Biochemist: The target is the small subunit of acetolactate synthase isozyme 2: MMQHQVNVSARFNPETLERVLRVVRHRGFHVCSMNMAAASDAQNINIELTVASPRSVDLLFSQLNKLVDVAHVAICQSTTTSQQIRA

The starting antibody Fv, with heavy (HC) and light (LC) chains each numbered sequentially, is: VH: QVQLQESGPGLVKPSETLSLTCAVSGYSISSDYVWGWIRQPPGKGLEWIGSIYHSGETNYNPSLKSRVTISVDTSKNQFSLKLSSVTAADTAVYYCAGRREKPYYLDNWGQGTLVTVSS VL: QSVLTQPPSVSAAPGQKVTISCSGSSSKIVYIVASWYQQLPGTAPKRLIYDNDKRASGIPDRFSGSKSGTSATLGITGLQTGDEADYYCGTALGLLLFVFGGGTKLEIK

Here is the predicted structure of the unmutated complex.
């Protein structure tokens, strides 16, 4: 199972975290860890997720990027040395 | 329709501060654009220097971070670069640039200005 | 070393096709949304391709982009002597972080 770091920069809105997490769940990604912090101006937030799934990140990226309050999505593969290849 | 124009001295002495300004027209600098500086030493590739968001948040190339300040002057619709303690290695063409939050490319470039660091 | 790796040079004859690769560095695989820039000698870079495969306005269709896995590719067909330039890939790795590949010099022989 592949892990990814997902960094979301978004405008501050009470529902923003919930909407991000809903997309992650809907696309079949498991949240392994999360950190959220307000940006320096308190008008923006940064959401850092570590997620896991056997699925490609293409749809996750696309759907997160469509959220109106999301300004940027960055994804990189976590290089956890996993030899867990399951048949 | 966003237009960017660099200005500043073309010659800077070693150990002094390189200071450039980018004038932005056709768009508000306090909008949702990301504004940035890029340089290219003669015969070498493009190097990102740093960026600033309308929130005031900045991010700088780690190799330059200790010497770089990028700032915004909203009253003049300008953003600026200061690079302190310059050496001959800082001789380069300097570009200002901007991009929207999405899509993920540099949307607009200035024409570039050569800054030479020499006695 | 650049986060994005490009071949330092490629060459081809007029009328031929060339491809230029751009890939994330080996220890950290980055999901790339690539853009491509042409820099003619003595000029500022010009955007050719954005969002991996979309041509900028006014760019002829002999320039194309694609993405496969963690790498992106610029293709140029029907090469002309005016295509001799340096080509850079770039991507945003965060809201405030943009990176360039090392650049590829295209020679037309």
């Amino acid at each position: 199972m592949m892990q990814h770091q997902v960094n979301v920069s978004a405008r501050f809105n009470p529902e923003t975290l919930e909407r991000v997490l809903r997309v992650v769940r809907h696309r079949g990604f498991h949240v392994c860890s999360m950190n959220m912090a307000a940006a320096s101006d308190a008008q923006n937030i940064n959401i850092e997720l570590t997620v896991a799934s056997p699925r490609s990140v293409d749809l996750l990226f696309s759907q997160l990027n469509k959220l109106v309050d999301v300004a940027h999505v960055a994804i990189c593969q976590s290089t956890t040395t996993s030899q867990q290849i399951r048949a | 329709q966003v237009q960017l124009q660099e200005s500043g001295p073309g010659l800077v002495k070693p150990s002094e501060t390189l200071s450039l300004t980018c004038a932005v027209s056709g768009y508000s600098i306090s909008s949702d654009y990301v504004w940035g500086w890029i340089r290219q030493p003669p015969g070498k590739g493009l190097e990102w220097i740093g960026s600033i968001y309308h929130s005031g948040e900045t991010n700088y190339n780690p190799s330059l971070k200790s010497r770089v300040t990028i700032s915004v002057d909203t009253s003049k619709n300008q953003f600026s670069l200061k690079l302190s303690s310059v050496t001959a290695a800082d001789t380069a063409v300097y570009y200002c640039a901007g991009r929207r939050e999405k899509p993920y490319y540099l949307d607009n470039w200035g024409q570039g200005t050569l800054v030479t660091v020499s006695s | 070393q650049s986060v994005l790796t490009q071949p330092p040079s490629v060459s081809a004859a007029p009328g031929q096709k060339v491809t230029i690769s751009c890939s994330g560095s080996s220890s950290k695989i980055v999901y790339i949304v690539a853009s491509w820039y042409q820099q003619l000698p003595g000029t500022a870079p010009k955007r050719l391709i954005y969002d991996n495969d979309k041509r900028a306005s006014g760019i002829p269709d002999r320039f194309s982009g694609s993405k496969s896995g963690t790498s992106a590719t610029l293709g140029i067909t029907g090469l002309q002597t005016g295509d001799e330039a340096d080509y850079y890939c770039g991507t945003a790795l965060g809201l405030l972080l943009f990176v360039f590949g090392g650049g590829t010099k295209l020679e037309i022989k």

Structural biologist: All structures and binding effects here are a model's predictions, not measurements.

Biochemist: HC Ser55, in CDR-H2, rests against target Asp41. How would you categorise HC S55T?

Structural biologist: As affinity-enhancing, by prediction. Threonine keeps that contact and adds a hydrogen bond to Asp41, perhaps because its branched side chain holds the hydroxyl in position. This design becomes the parent.

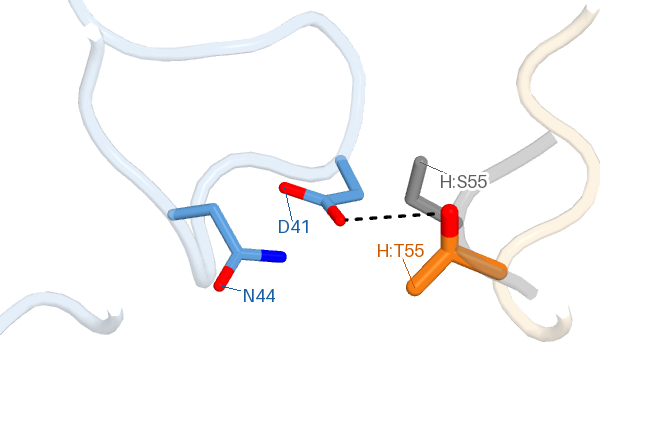
HC S55T near target Asp41 and Asn44, with the old side chain gray, the new one orange and target residues blue. Each close-up shows one of several predicted models, with close polar atoms joined by dashes; the text follows the consensus of the predictions, so the two can differ.

Biochemist: Next is HC Y53T + LC Y31R + LC A92R. HC Tyr53 grazes target Asn44, and LC Ala92 grazes His72. LC Tyr31, in CDR-L1, lies against target Val57, Asp58, Phe61 and Ile75, hydrogen-bonding to Asp58 and, backbone to backbone, Ile75. Keep or toss?

Structural biologist: Toss; predicted binding is far worse. No reliable complex emerges. Replacing a well-packed aromatic ring with arginine is a plausible cause, but the three substitutions cannot be separated.

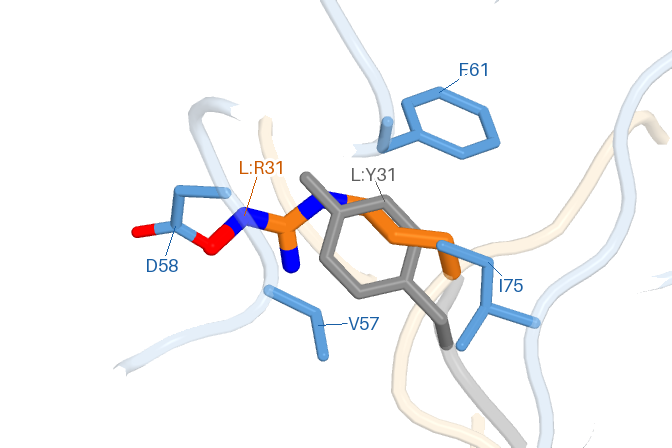
LC Y31R with target Val57, Asp58, Phe61 and Ile75.

Biochemist: HC Glu101, in CDR-H3, forms a salt bridge with target Arg11 and touches Ala71. What does HC E101L do to affinity?

Structural biologist: It reduces predicted affinity, and the model cannot place the antibody with confidence. Leucine has no charge to pair with Arg11, which probably matters.

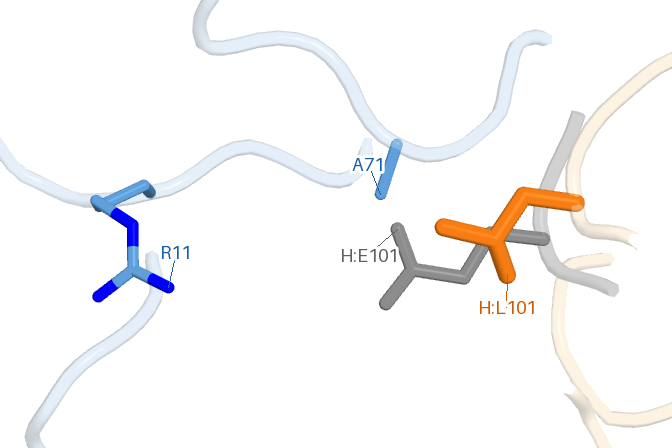
HC E101L with target Arg11 and Ala71.

Biochemist: HC Arg99, also in CDR-H3, only brushes target His72. Is HC R99L expected to increase affinity?

Structural biologist: No; a large decrease is expected, with no dependable binding mode. So faint a contact doesn't explain that. Arginine may support the loop's shape.

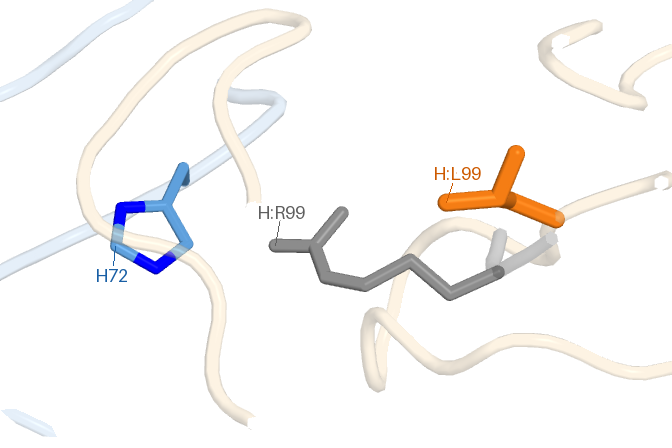
HC R99L with target His72.

Biochemist: HC Glu57 sits near target Asp41, LC Gly94 hydrogen-bonds to target His72 through its backbone, and LC Leu97 has no lasting contact. Categorise HC E57S + LC G94S + LC L97I.

Structural biologist: Affinity-enhancing, in the model. HC Ser57 settles against Asp41, LC Ser94 just grazes His72, LC Ile97 still makes no lasting contact, and LC Leu95 gains one with target Ala71. Removing repulsion between two carboxylates may help, though no substitution is isolated. All three enter the parent.

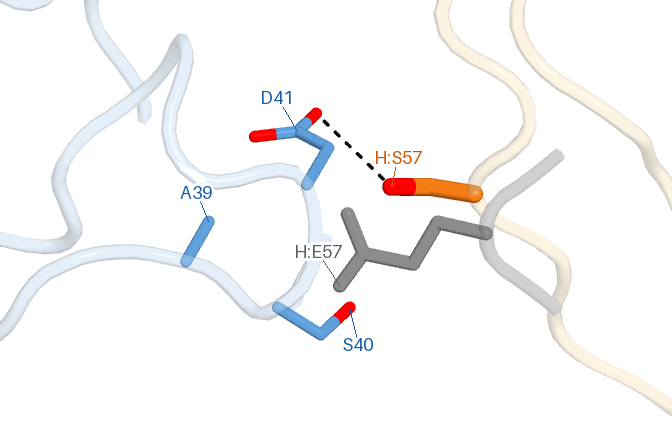
HC E57S with target Ala39, Ser40 and Asp41.

Biochemist: In this parent, HC Glu101 still pairs with target Arg11 and touches Ala71. HC E101L again: keep or toss?

Structural biologist: Toss; modelled binding worsens. Leucine does touch Ala71, but the salt bridge goes, as does LC Leu95's contact with Ala71. It apparently offers too little in exchange.

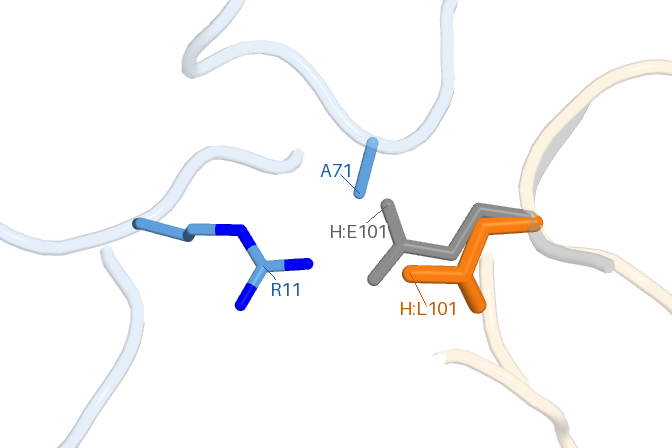
HC E101L in the updated parent, with target Arg11 and Ala71.

Biochemist: LC Val30, in CDR-L1, lightly touches target Ile75 and Cys76. What does LC V30I do to affinity?

Structural biologist: It leaves predicted affinity about the same. Isoleucine grazes the same residues, so its extra carbon seems to add little. LC Leu95 loses Ala71 without evident cost. The parent stays.

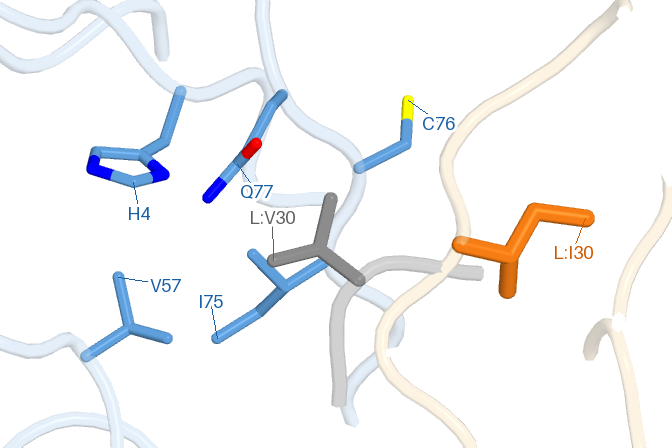
LC V30I with target His4, Ile75, Cys76 and Gln77.

Biochemist: HC Tyr104 lies against target Phe61 and His72, hydrogen-bonding to Asn65 and the Val73 backbone. In CDR-L3, LC Leu93 skims target His72 and Ala74, and LC Leu95 touches Ala71. Is HC Y104P + LC L93M + LC L95Y expected to increase affinity?

Structural biologist: No; a large decrease is expected, and the docking becomes uncertain. Proline lacks tyrosine's aromatic ring and hydroxyl and constrains the backbone. That makes it my main suspect, though either LC substitution could contribute.

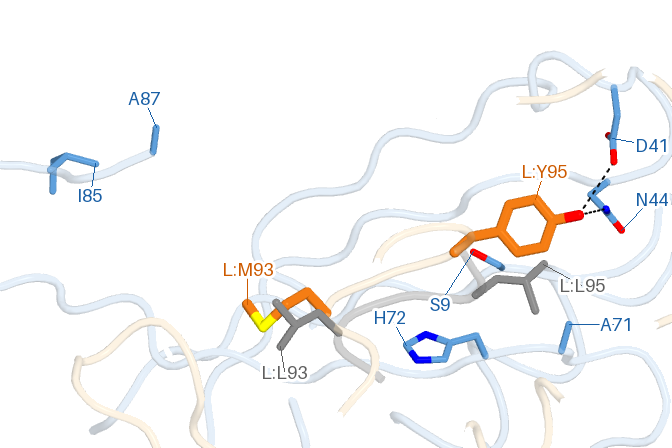
LC L95Y + LC L93M with target Ser9, Ala71 and His72.

Biochemist: LC Lys28, in CDR-L1, makes glancing contact with target Cys76. Which category is LC K28M?

Structural biologist: Affinity-neutral, as predicted. Methionine reaches target Ile85, but a contact with the target's tail, which may be mobile, seems worth little. The parent keeps lysine.

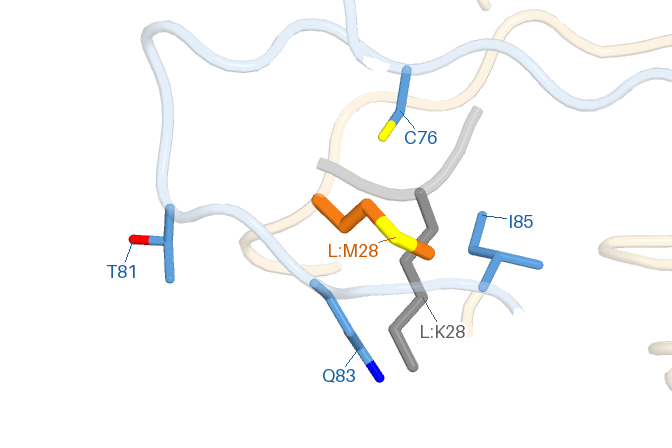
LC K28M with target Cys76, Thr81, Gln83 and Ile85.

Biochemist: Back to HC Glu101, with its salt bridge to target Arg11 and contact with Ala71. HC E101V: keep or toss?

Structural biologist: Toss; computed binding worsens. Valine touches Ala71, while LC Leu95 no longer does. Like leucine, it probably cannot make up for the lost charge pair.

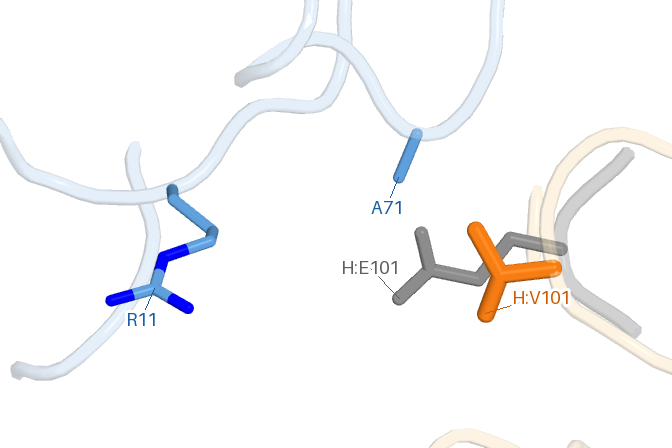
HC E101V with target Arg11 and Ala71.

Biochemist: LC Tyr31 now rests on target Val57, Asp58 and Phe61, all in a helix. What happens to affinity with LC Y31L?

Structural biologist: The model has it falling. Leucine holds no lasting contact, and the antibody shifts. LC Ile32 meets target Phe61 and Ile75, LC Lys67 pairs with Asp58, and LC Leu95 leaves Ala71. Tyrosine's broad ring seems to seat the loop in a way hydrophobicity alone cannot.

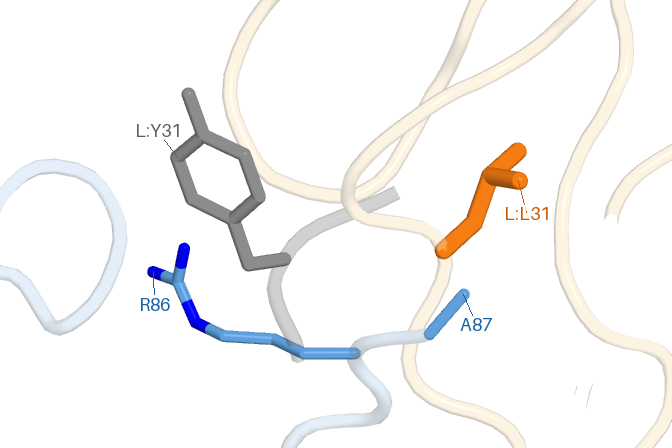
LC Y31L with target Arg86 and Ala87, the old binder overlaid on the new pose.

Biochemist: Is HC E101W, replacing the same glutamate that meets target Arg11 and Ala71, expected to increase affinity?

Structural biologist: No; little change is expected. Tryptophan spreads across target Ala10, Arg11, Asp69, Val70 and Ala71 and hydrogen-bonds to Asn44. Nearby contacts reshuffle: HC Tyr53 gains target Asp41, for instance, while HC Tyr104 loses Phe61. The large ring plausibly offsets the missing salt bridge, as leucine and valine cannot. The parent retains glutamate.

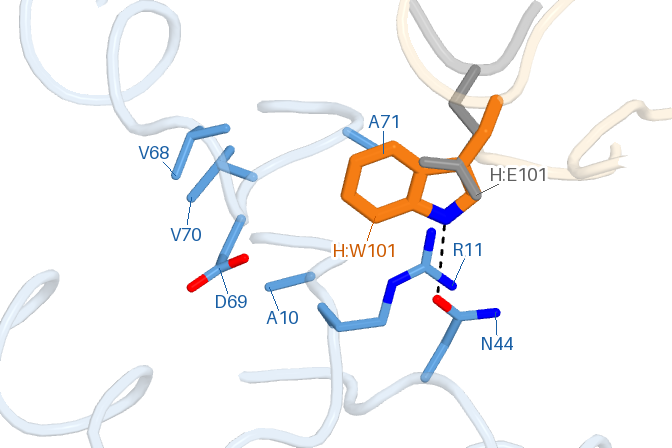
HC E101W with target Arg11, Asn44, Val70 and Ala71, the old binder overlaid on the new pose.

Biochemist: HC Tyr53 skims target Asp41, Asn44 and Ala71. HC Thr55 hydrogen-bonds to Asp41 and touches Gln43, and LC Ser94 grazes target His72. Categorise HC Y53L + HC T55Q + LC S94H.

Structural biologist: Affinity-reducing, according to the prediction. HC Leu53 brushes Asp41 and Asn44, and HC Gln55 retains only Gln43. LC His94 hydrogen-bonds to target Ser9, and its backbone and LC Ala92's both bond to His72. Losing the Asp41 bond may outweigh these gains, but the blame cannot be assigned.

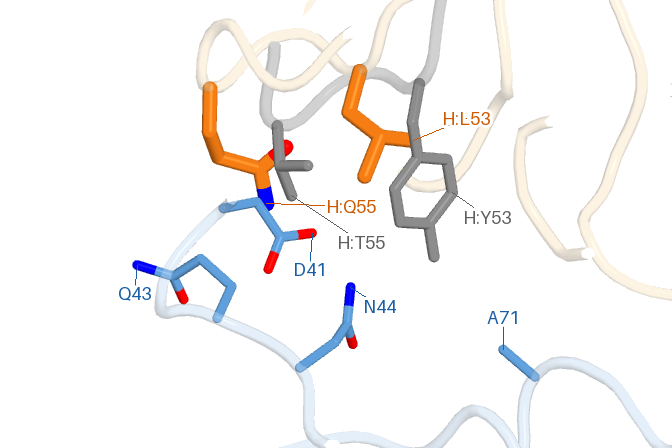
HC T55Q + HC Y53L with target Asp41, Gln43, Asn44 and Ala71.

Biochemist: And HC Y53D alone, given tyrosine's light contacts with target Asp41, Asn44 and Ala71? Keep or toss?

Structural biologist: Toss; predicted binding is much worse, with no trustworthy placement. Aspartate may repel Asp41. Both combinations that replace this tyrosine with an uncharged residue also fare worse, so the ring itself may matter.

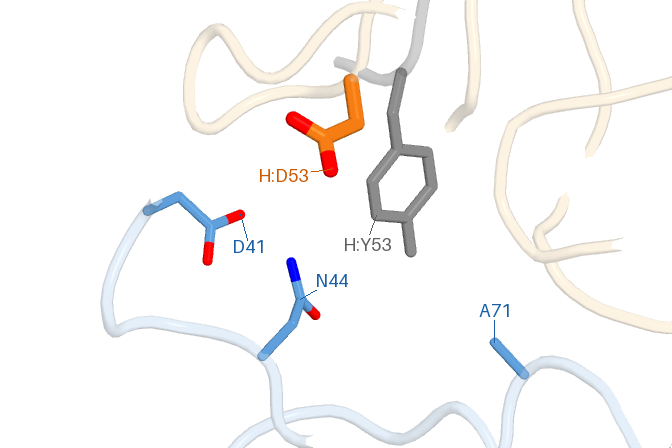
HC Y53D with target Asp41, Asn44 and Ala71.

Biochemist: HC Thr55 has its hydrogen bond to target Asp41 and its contact with Gln43. What does HC T55L do to affinity?

Structural biologist: It lowers it, in the model. Leucine keeps neither contact, and LC Leu95 loses target Ala71. This polar loop of the target seems to suit a small hydroxyl-bearing partner, which fits the glutamine design too.

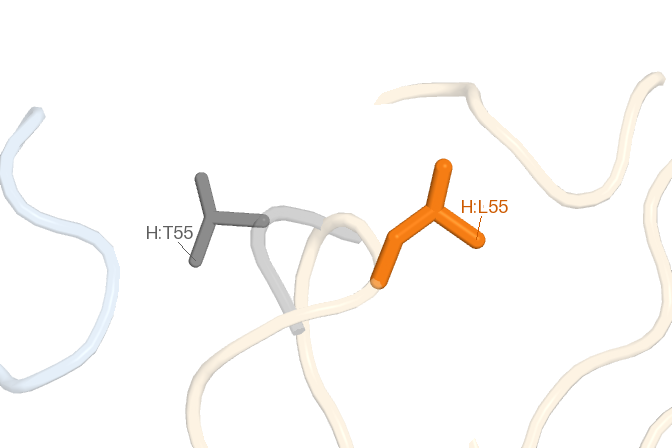
HC T55L, the old binder overlaid on the new pose, with no target residue near enough to draw.

Biochemist: HC Pro103, in CDR-H3, has no persistent target contact. Is HC P103K expected to increase affinity?

Structural biologist: Yes, a large increase is expected. The new lysine has no persistent contact either, but neighbouring HC Lys102 trades packing against target Asn65 for hydrogen bonds from its backbone to Asn65 and the Ala71 backbone. Removing proline probably lets the loop settle better; a role for the charge is unclear. This becomes the parent.

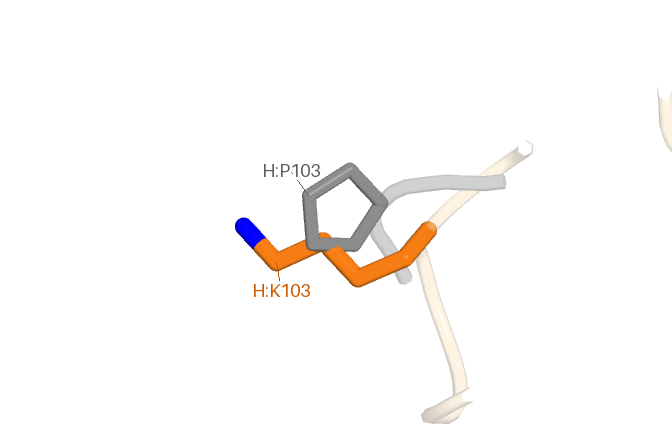
HC P103K, with no target residue near enough to draw.

Biochemist: Which design is best overall?

Structural biologist: That one, predicted to bind far better than the start, with a confidently modelled interface. It carries HC S55T + HC E57S + HC P103K + LC G94S + LC L97I: VH: QVQLQESGPGLVKPSETLSLTCAVSGYSISSDYVWGWIRQPPGKGLEWIGSIYHTGSTNYNPSLKSRVTISVDTSKNQFSLKLSSVTAADTAVYYCAGRREKKYYLDNWGQGTLVTVSS VL: QSVLTQPPSVSAAPGQKVTISCSGSSSKIVYIVASWYQQLPGTAPKRLIYDNDKRASGIPDRFSGSKSGTSATLGITGLQTGDEADYYCGTALSLLIFVFGGGTKLEIK

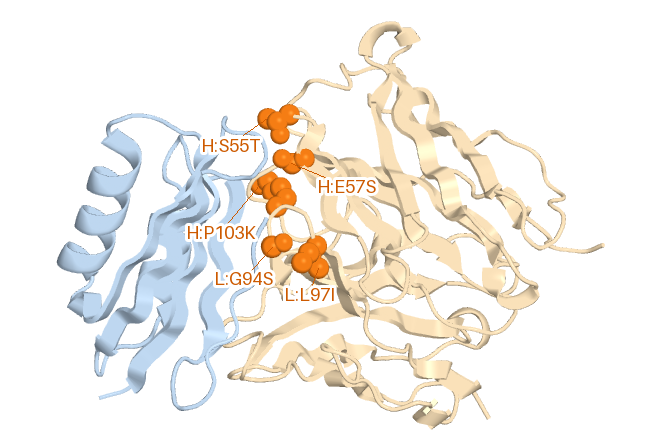
The final complex, target pale blue and binder pale orange, with side chains that differ from the start as orange spheres.

Biochemist: So what does this target want from a binder?

Structural biologist: The predictions favor tyrosines against the target helix bearing Phe61: LC Tyr31 and, on less direct evidence, HC Tyr104. Target Asp41 suits small hydroxyl side chains, HC Thr55 and Ser57. Target Arg11 suits glutamate at HC 101, with tryptophan about equal. A CDR-H3 with lysine rather than proline at 103 lets HC Lys102 bond to target Asn65, Leu67, Val70 and Ala71. The LC backbone adds hydrogen bonds to target His72, Ile75 and Gln77.

The predictions argue against acidic residues near target Asp41, leucine at HC 55 or LC 31, and leucine or valine at HC 101. They also favor keeping HC Arg99 and Tyr53, although both touch the target only lightly.